# Antibody Fv variants against a truncated hemoglobin

The target is the group 1 truncated hemoglobin from Minwuia thermotolerans.

Target sequence: MPSMYKRVGGAATVKRIVAEYHEGLSGVPYFSSRFENTDMEELADRHRRFLTWVLDGPAAFDSAEDRRRVAERRLPPEAFDGAMSVLRSVLDRHLGGSADIEHVMRAVQRREPLIVNPDDEDG

Starting Fv, numbered sequentially along each chain: VH: EVQLVESGGGLVQPKGSLKLSCAASGFTFKRSEMNWVRQAPGKGLEWVARILRSFYGYATYYADSVKDRFTISRDDSQSMLYLQMNNLKTEDTAMYYCVRSKKTQIGDSYVFYFDYWGQGTLVTVSA VL: DIQMTQSTSSLSASLGDRVTISCRASQDIKKELNWYQQKPDGTVKVLIYYANKLRSGVPSRFSGSGSGTDYSLTISNLEQEDIATYFCQQDYSYITTFGGGTKLEIK

This is the structural model for those sequences.
């Protein structure tokens, strides 16, 4: 059974998704201000590895260094909502309303503890 | 104590409409992912619809069997979950349950399961 | 959609027995598999989540195992109160689905 990574088109598709995702984020105030001081190629590489990992592709995203770097850039909840909206829009263009979109979005939601600073109030 | 109380069930003719309600109490409703699950007489459980919390833009998801006919919605200020059912069919006859998704952290991830179920409200679609 | 198959729809066993209920997914669901018990009065509760995690308050004679596409629920030392229908459920996708159920009866 092919992995979701292979079904969506592998490394080439992931690369396009991440590039379009970052372009979309540049239109969101939280991210655009932070991109000015960010090594965007390093960020793109990390996001490509993360997405590849989430899609069951050939990447690891479980090292202590990966977790530390993600923790340094954990998002406030409202920024994560904006990021997920951008990601959904990009996935719609590449996966064309496929049920795979729902699998990808759920898989990313599961990683919320890695990605998002916890609120003071749970829930 | 967590409570989920469904209402709005009843007898309706095919192609008719019905709106179900679920009153929630005993938890922070606005921070919970909510669902409708149904069970036709003598049959198994069938998930119907899901609505995420405001953090995820209130995104909604539907089983293929009800897509484009049913609409799930919520009112966080009143702690209410709704299911608008249009163009009803006899196969929609079932007990409809309001169900909460519980999230629990395992390592670096959340996992989800249905931890509280209402008593259900019966919908009968019959000519 | 991800199909969940419980190949045994009905199962009979004696008190004290060890029974195993199987569930198979149409694709890898990464252990995002839950088990529910529905009593004869219709009430439903979760027993196991994430394939093998026991919900608080559930007797330790219940256990879950599996990965990939194949999962099972085991009830050791069967008791009268275990008369119920057992459903597996994948929550790997936002489009969640249940298996068809396995009705357990005591001889």
């Amino acid at each position: 059974m092919p992995s979701m990574y292979k079904r969506v088109g592998g490394a080439a598709t992931v690369k396009r998704i991440v590039a379009e995702y970052h372009e979309g984020l540049s239109g969101v105030p939280y991210f655009s201000s932070r991109f000015e001081n960010t090594d965007m190629e390093e960020l793109a590489d990390r996001h490509r590895r993360f997405l590849t990992w989430v899609l069951d592709g050939p990447a690891a995203f479980d090292s202590a260094e990966d977790r530390r770097r993600v923790a340094e850039r954990r998002l406030p909840p409202e920024a994560f909502d904006g990021a997920m909206s951008v990601l959904r829009s990009v996935l719609d263009r590449h996966l064309g309303g496929s049920a795979d979109i729902e699998h990808v979005m759920r898989a990313v939601q599961r990683r919320e503890p890695l990605i998002v600073n916890p609120d003071d109030e749970d829930g | 104590e967590v409570q989920l109380v469904e209402s709005g069930g009843g007898l309706v003719q095919p192609k008719g409409s019905l709106k179900l309600s679920c009153a929630a109490s005993g938890f922070t409703f606005k921070r919970s992912e909510m669902n409708w699950v149904r069970q036709a007489p003598g049959k198994g459980l069938e998930w119907v619809a899901r609505i995420l919390r405001s953090f995820y833009g209130y995104a909604t998801y539907y089983a293929d069997s009800v897509k484009d006919r049913f609409t799930i919605s919520r009112d966080d200020s009143q702690s209410m979950l709704y299911l608008q059912m249009n163009n009803l069919k006899t196969e929609d006859t079932a007990m409809y349950y309001c169900v909460r998704s519980k999230k629990t952290q395992i390592g670096d991830s959340y996992v989800f399961y249905f931890d509280y179920w209402g008593q259900g409200t019966l919908v009968t679609v019959s000519a | 959609d991800i199909q969940m198959t419980q190949s045994t729809s009905s199962l009979s066993a004696s008190l004290g027995d060890r029974v195993t209920i199987s569930c198979r997914a149409s694709q890898d669901i990464k252990k995002e598999l839950n088990w529910y018990q529905q009593k004869p009065d219709g009430t439903v509760k979760v027993l196991i989540y994430y394939a093998n995690k026991l919900r608080s308050g559930v007797p330790s004679r219940f256990s879950g195992s599996g990965s990939g596409t194949d999962y099972s629920l085991t009830i050791s030392n069967l008791e009268q109160e275990d008369i119920a229908t057992y459903f597996c459920q994948q929550d790997y996708s936002y489009i969640t689905t249940f298996g068809g159920g396995t009705k357990l009866e005591i001889k």

All structures and outcomes described here are computed predictions, and none has been measured in an experiment.

## Heavy Y110N

The first mutation replaces a CDR-H3 tyrosine with a small amide. The starting design, which serves as the parent sequence, has no reliable pose on the target, so the partners of heavy Y110 are unknown. The variant's predicted affinity, compared with that of the parent sequence, is lower. Its pose is also uncertain, so no contact explains the loss, and Y110 stays.

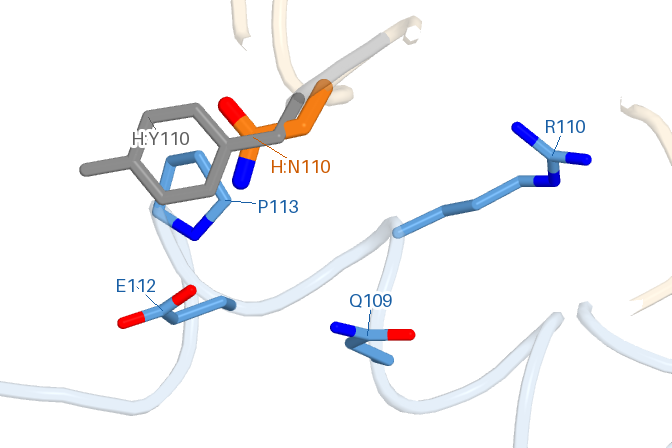
Heavy Y110N, with the old side chain in gray, the new one in orange, and target Q109, R110, E112 and P113 in blue. In every panel, a dashed line is a polar contact in that particular model; the text goes by what most predictions agree on, which may be fewer bonds.

## Heavy D108Y

An acidic CDR-H3 residue, again with no assignable contacts, becomes a bulky aromatic. With this mutation, the binder is expected to bind worse. The model still cannot place the Fv with confidence. The negative charge may be useful here, and D108 is kept.

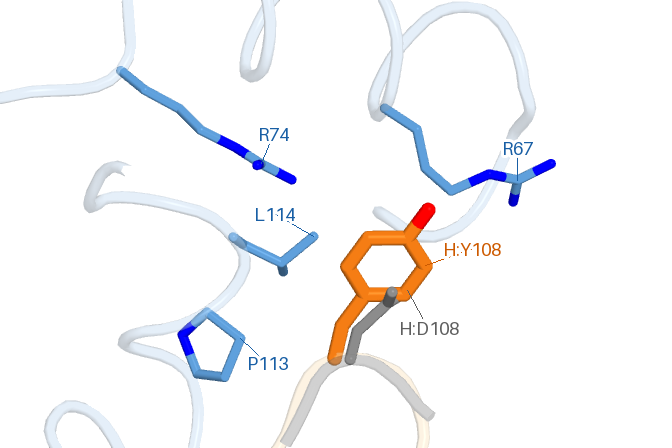
Heavy D108Y, shown with target R67, R74, P113 and L114.

## Heavy G57L / light D91E

This variant adds a side chain to a CDR-H2 glycine and lengthens a CDR-L3 acid by one carbon. Neither original residue has known partners. The predicted outcome, with the parent sequence as the point of comparison, is a loss. No dependable pose emerges, and the effects of the two mutations cannot be separated. Both are dropped.

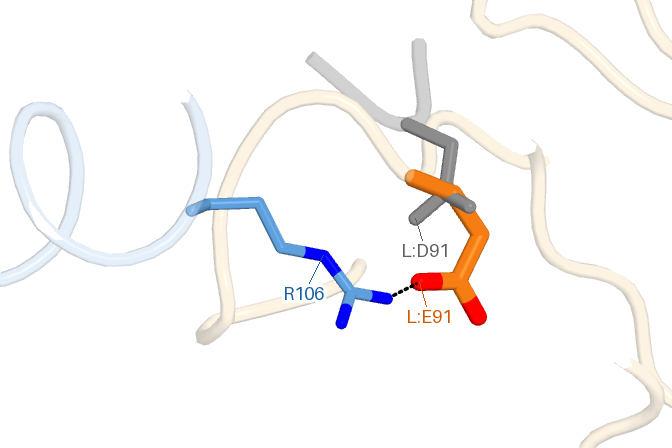
Light D91E, shown with target R106.

## Heavy Y110F

Heavy Y110, its contacts still undefined, keeps its ring and loses only its hydroxyl. The variant's modelled affinity is lower than that of the parent sequence, and its placement remains unresolved. Since neither asparagine nor phenylalanine matches tyrosine, the position may need both the ring and the polar tip. The parent sequence is unchanged.

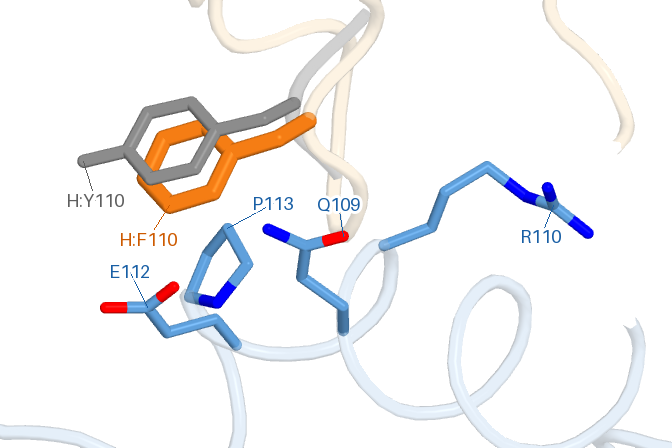
Heavy Y110F, shown with target Q109, R110, E112 and P113.

## Heavy F55L / light Y94F

A CDR-H2 phenylalanine becomes leucine, and a CDR-L3 tyrosine loses its hydroxyl. Neither has defined contacts beforehand. If both mutations are made, the binder is predicted to bind far better.

The Fv now adopts a credible pose. Heavy L55 rests against target P77, F80 and E112, while light F94 lies along a helix, against target E102, M105, R106 and Q109. Nonpolar side chains plausibly suit both patches, which offer rings, a methionine and the carbon stems of long polar residues. This comparison alone cannot divide the credit. The double variant becomes the parent sequence.

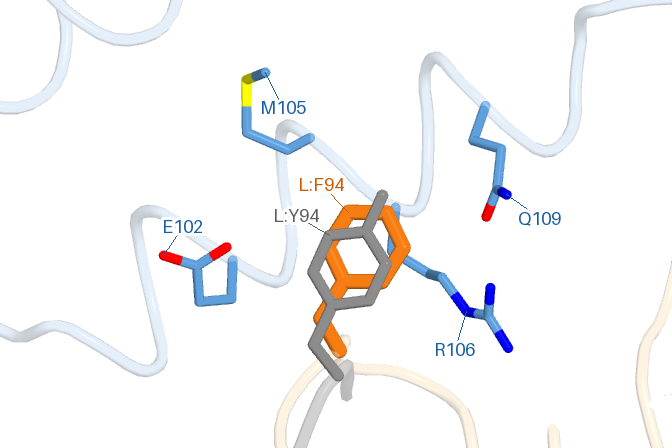
Light Y94F, shown with target E102, M105, R106 and Q109.

## Heavy Y56H

Histidine replaces a CDR-H2 tyrosine that contacts target F80, M84, Q109 and E112 and hydrogen-bonds to E112. Relative to the parent sequence, the computed result is a large loss. The pose becomes unreliable again. The smaller, more polar ring probably cannot both cover the nonpolar patch and reach target E112, so heavy Y56 is retained.

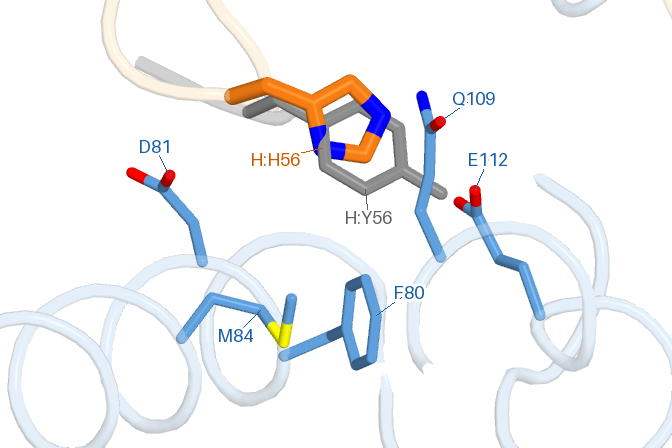
Heavy Y56H, shown with target F80, D81, M84, Q109 and E112.

## Light Y92L/F94Y

Light Y92, which lies against target H103 and hydrogen-bonds to it, becomes leucine. Light F94, on target E102, M105, R106 and Q109, reverts to tyrosine. This variant's predicted affinity is far lower than that of the parent sequence.

Light L92 still touches target H103, without the hydrogen bond. Light Y94 keeps the same neighbours and adds a hydrogen bond to target Q109. Meanwhile, heavy E33 loses its own bond to Q109, and the backbone bond from light D91 to target R106 disappears. The restored hydroxyl may compete for Q109, or the missing ring at light 92 may account for the loss. Neither mutation is kept.

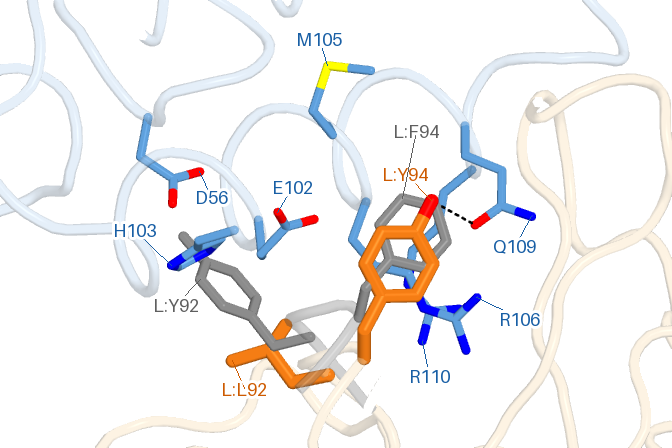
Light Y92L/F94Y, shown with target residues including H103, M105, R106 and Q109.

## Heavy L55F

Heavy L55, which sits against target P77, F80 and E112, reverts to phenylalanine while light F94 stays. With this change, the binder is expected to bind worse.

The ring keeps those partners and also reaches target V116. Elsewhere, heavy R31 gains a hydrogen bond to the backbone of target D122, and light I2 and S93 meet target H103. However, the hydrogen bonds from heavy E33 to target Q109 and from light Y92 to target H103 are lost, suggesting that the larger ring shifts the Fv unfavorably.

This variant is the starting design plus light Y94F, so that mutation alone is enough for a defined pose. Leucine at heavy 55 adds a predicted benefit of its own and stays.

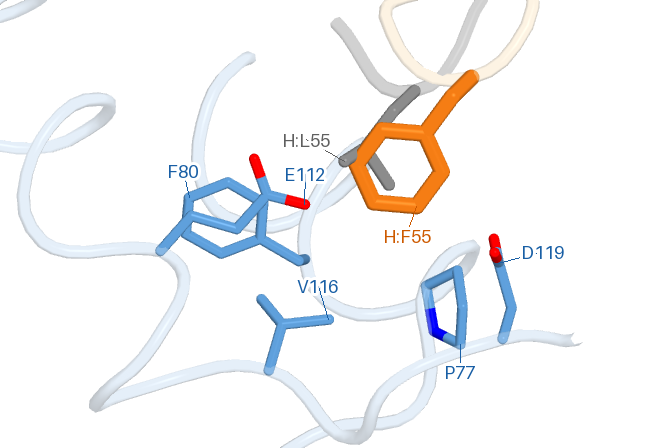
Heavy L55F, shown with target P77, F80, E112, V116 and D119.

## Heavy R31K

In CDR-H1, lysine replaces an arginine that forms a salt bridge with target E121. Against the parent sequence, the predicted outcome is a wash.

Heavy K31 hydrogen-bonds to the backbone of target E121 and touches E121 and D122. Heavy D108 gains contact with target R67, while light K30 leaves target D56. The acidic target loop appears to accept either positive side chain. The parent sequence keeps R31.

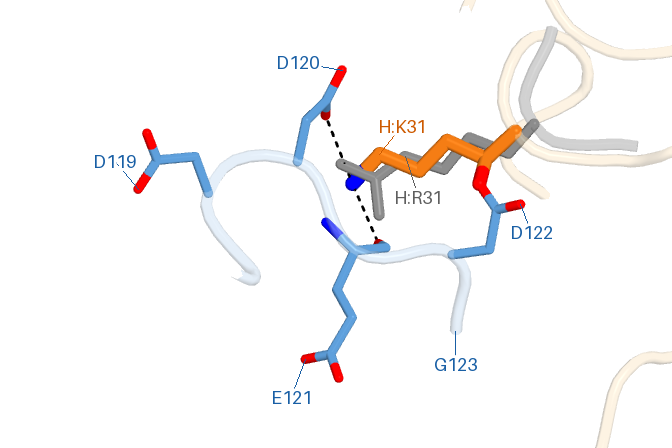
Heavy R31K, shown with target D119 through G123.

## Light D91E/Y92N

Light D91 forms a salt bridge with target R106 and uses its backbone to hydrogen-bond to target R106 and R110. It becomes glutamate, while light Y92, the partner of target H103, becomes asparagine. The variant's computed affinity falls far below that of the parent sequence.

No trustworthy pose remains. The longer acid or the missing ring could unsettle CDR-L3, but neither can be singled out, and both mutations are discarded.

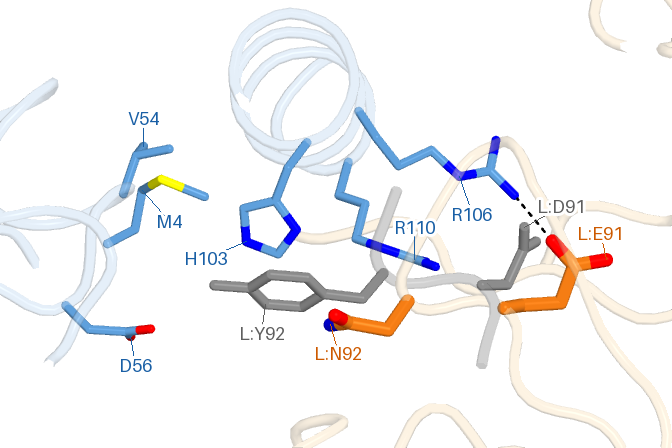
Light D91E/Y92N, shown with target residues including H103, R106 and R110.

## Light Y92T

Here light Y92 changes alone, with threonine replacing the ring and hydroxyl that engage target H103. If this mutation is made, the binder is predicted to bind far worse.

The model no longer settles on a pose. Leucine, asparagine and threonine at this position all accompany large losses, although only threonine is tested by itself. A large aromatic against target H103 seems important, and light Y92 stays.

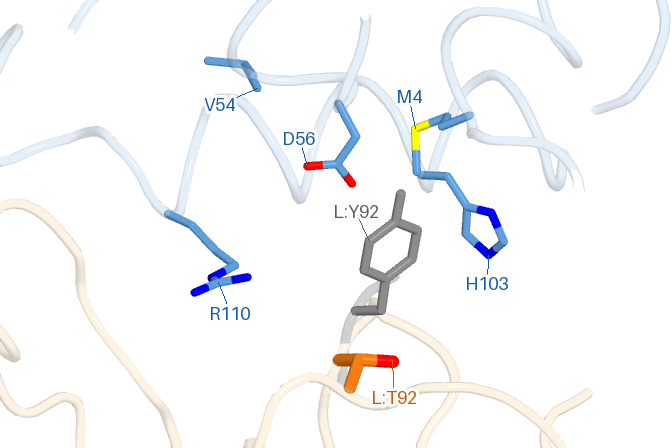
Light Y92T, shown with target M4, V54, D56, H103 and R110.

## Heavy S109E

A CDR-H3 serine that hydrogen-bonds to target R111 becomes glutamate. The modelled binding outcome, compared with the parent sequence, is a gain.

Heavy E109 lies against target R110 and R111 and forms a salt bridge with R111, while light K30 loses contact with target D56. A longer, negatively charged side chain likely complements these adjacent arginines better than a short hydroxyl does. The mutation joins the parent sequence.

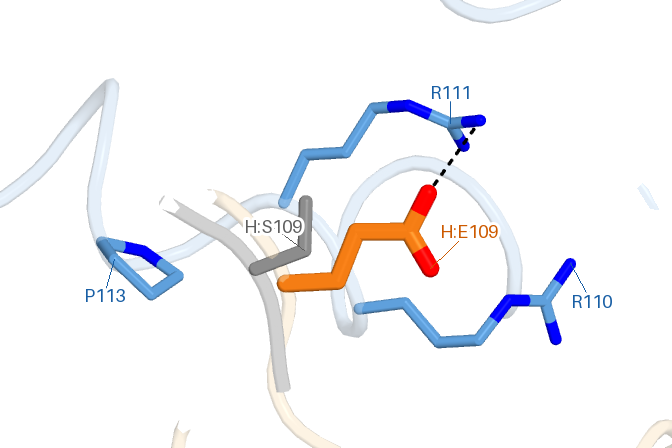
Heavy S109E, shown with target R110, R111 and P113.

## Light D91I

In the updated parent sequence, light D91 holds target R106 through a salt bridge and a backbone hydrogen bond. This mutation substitutes branched, nonpolar isoleucine. The variant's predicted affinity is higher.

Light I91 keeps the backbone bond but gives up the salt bridge, and another between heavy K103 and target E112 also disappears. These contacts do not explain the gain. Isoleucine may support the loop's shape or avoid the cost of partly burying an acid. The mutation is carried forward.

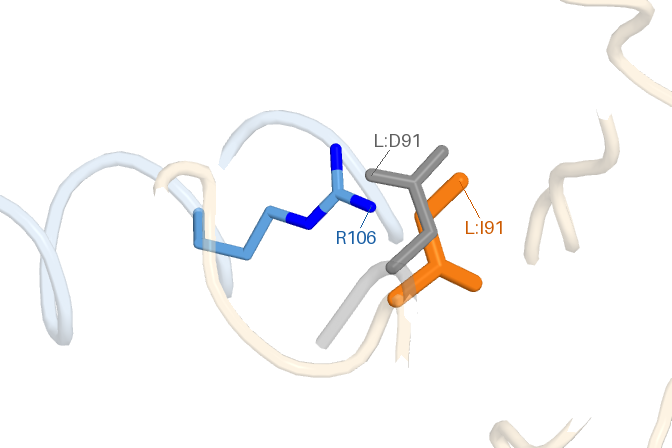
Light D91I, shown with target R106.

## Heavy S54R

Arginine replaces a CDR-H2 serine that only grazes target D81. With this mutation, the binder is expected to bind about equally well. Heavy R54 likewise makes only marginal contact with D81 and forms no salt bridge, probably because it sits at the rim of the interface. S54 is kept.

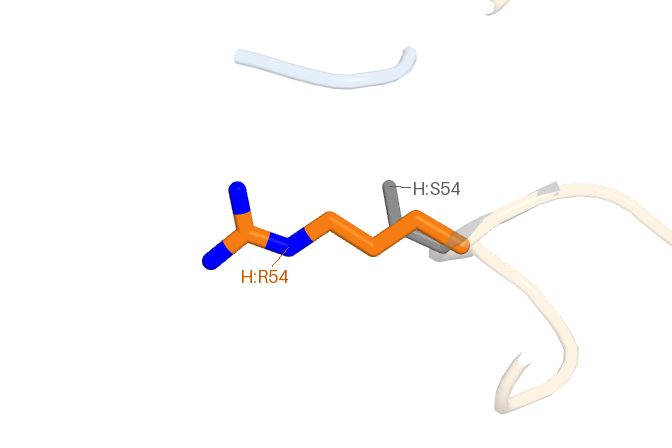
Heavy S54R, with no target residue near enough to be drawn.

## Final design

The best design carries heavy F55L/S109E and light D91I/Y94F. It is predicted to bind far better than the starting design, with moderate confidence in the modelled interface.

Final sequence: VH: EVQLVESGGGLVQPKGSLKLSCAASGFTFKRSEMNWVRQAPGKGLEWVARILRSLYGYATYYADSVKDRFTISRDDSQSMLYLQMNNLKTEDTAMYYCVRSKKTQIGDEYVFYFDYWGQGTLVTVSA VL: DIQMTQSTSSLSASLGDRVTISCRASQDIKKELNWYQQKPDGTVKVLIYYANKLRSGVPSRFSGSGSGTDYSLTISNLEQEDIATYFCQQIYSFITTFGGGTKLEIK

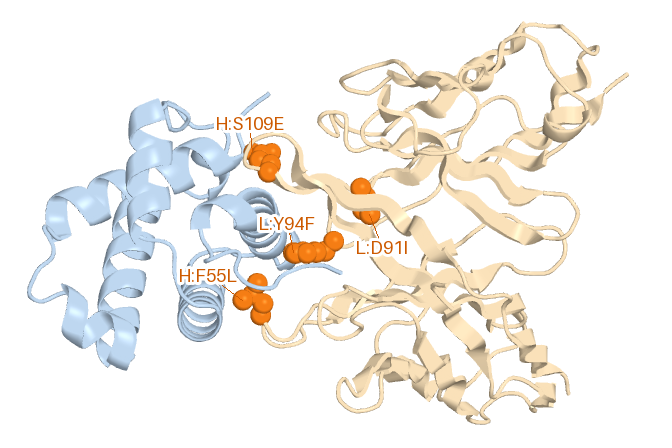
The whole final complex, with the target in pale blue, the binder in pale orange, and side chains that differ from the start as orange spheres.

## What the predictions favor

The predictions favor well-fitted nonpolar and aromatic side chains against the target's helices. Leucine at heavy 55 and tyrosine at heavy 56 cover the area around target F80 and E112. In the light chain, tyrosine at 92 meets target H103 and R110, and phenylalanine at 94 covers target M105, R106 and Q109. Heavy Y110, varied only in the starting design, ends up against target E112 and P113. Light 91 holds target R106 through its backbone and does better as isoleucine than as aspartate.

Around these positions, the model favors complementary charges. Heavy D108, heavy E109 and light E32 pair with target R67, R111 and R110, respectively. Heavy R53 pairs with target E112, and heavy R31 and K103 face the target's acidic D120 to D122 loop. The roles of light E32, heavy R53 and heavy K103 rest on the modelled structure alone.

The predictions argue against shrinking the tyrosines at heavy 56, heavy 110 or light 92, removing the hydroxyl at heavy 110, and placing a bulky ring at heavy 55 or 108.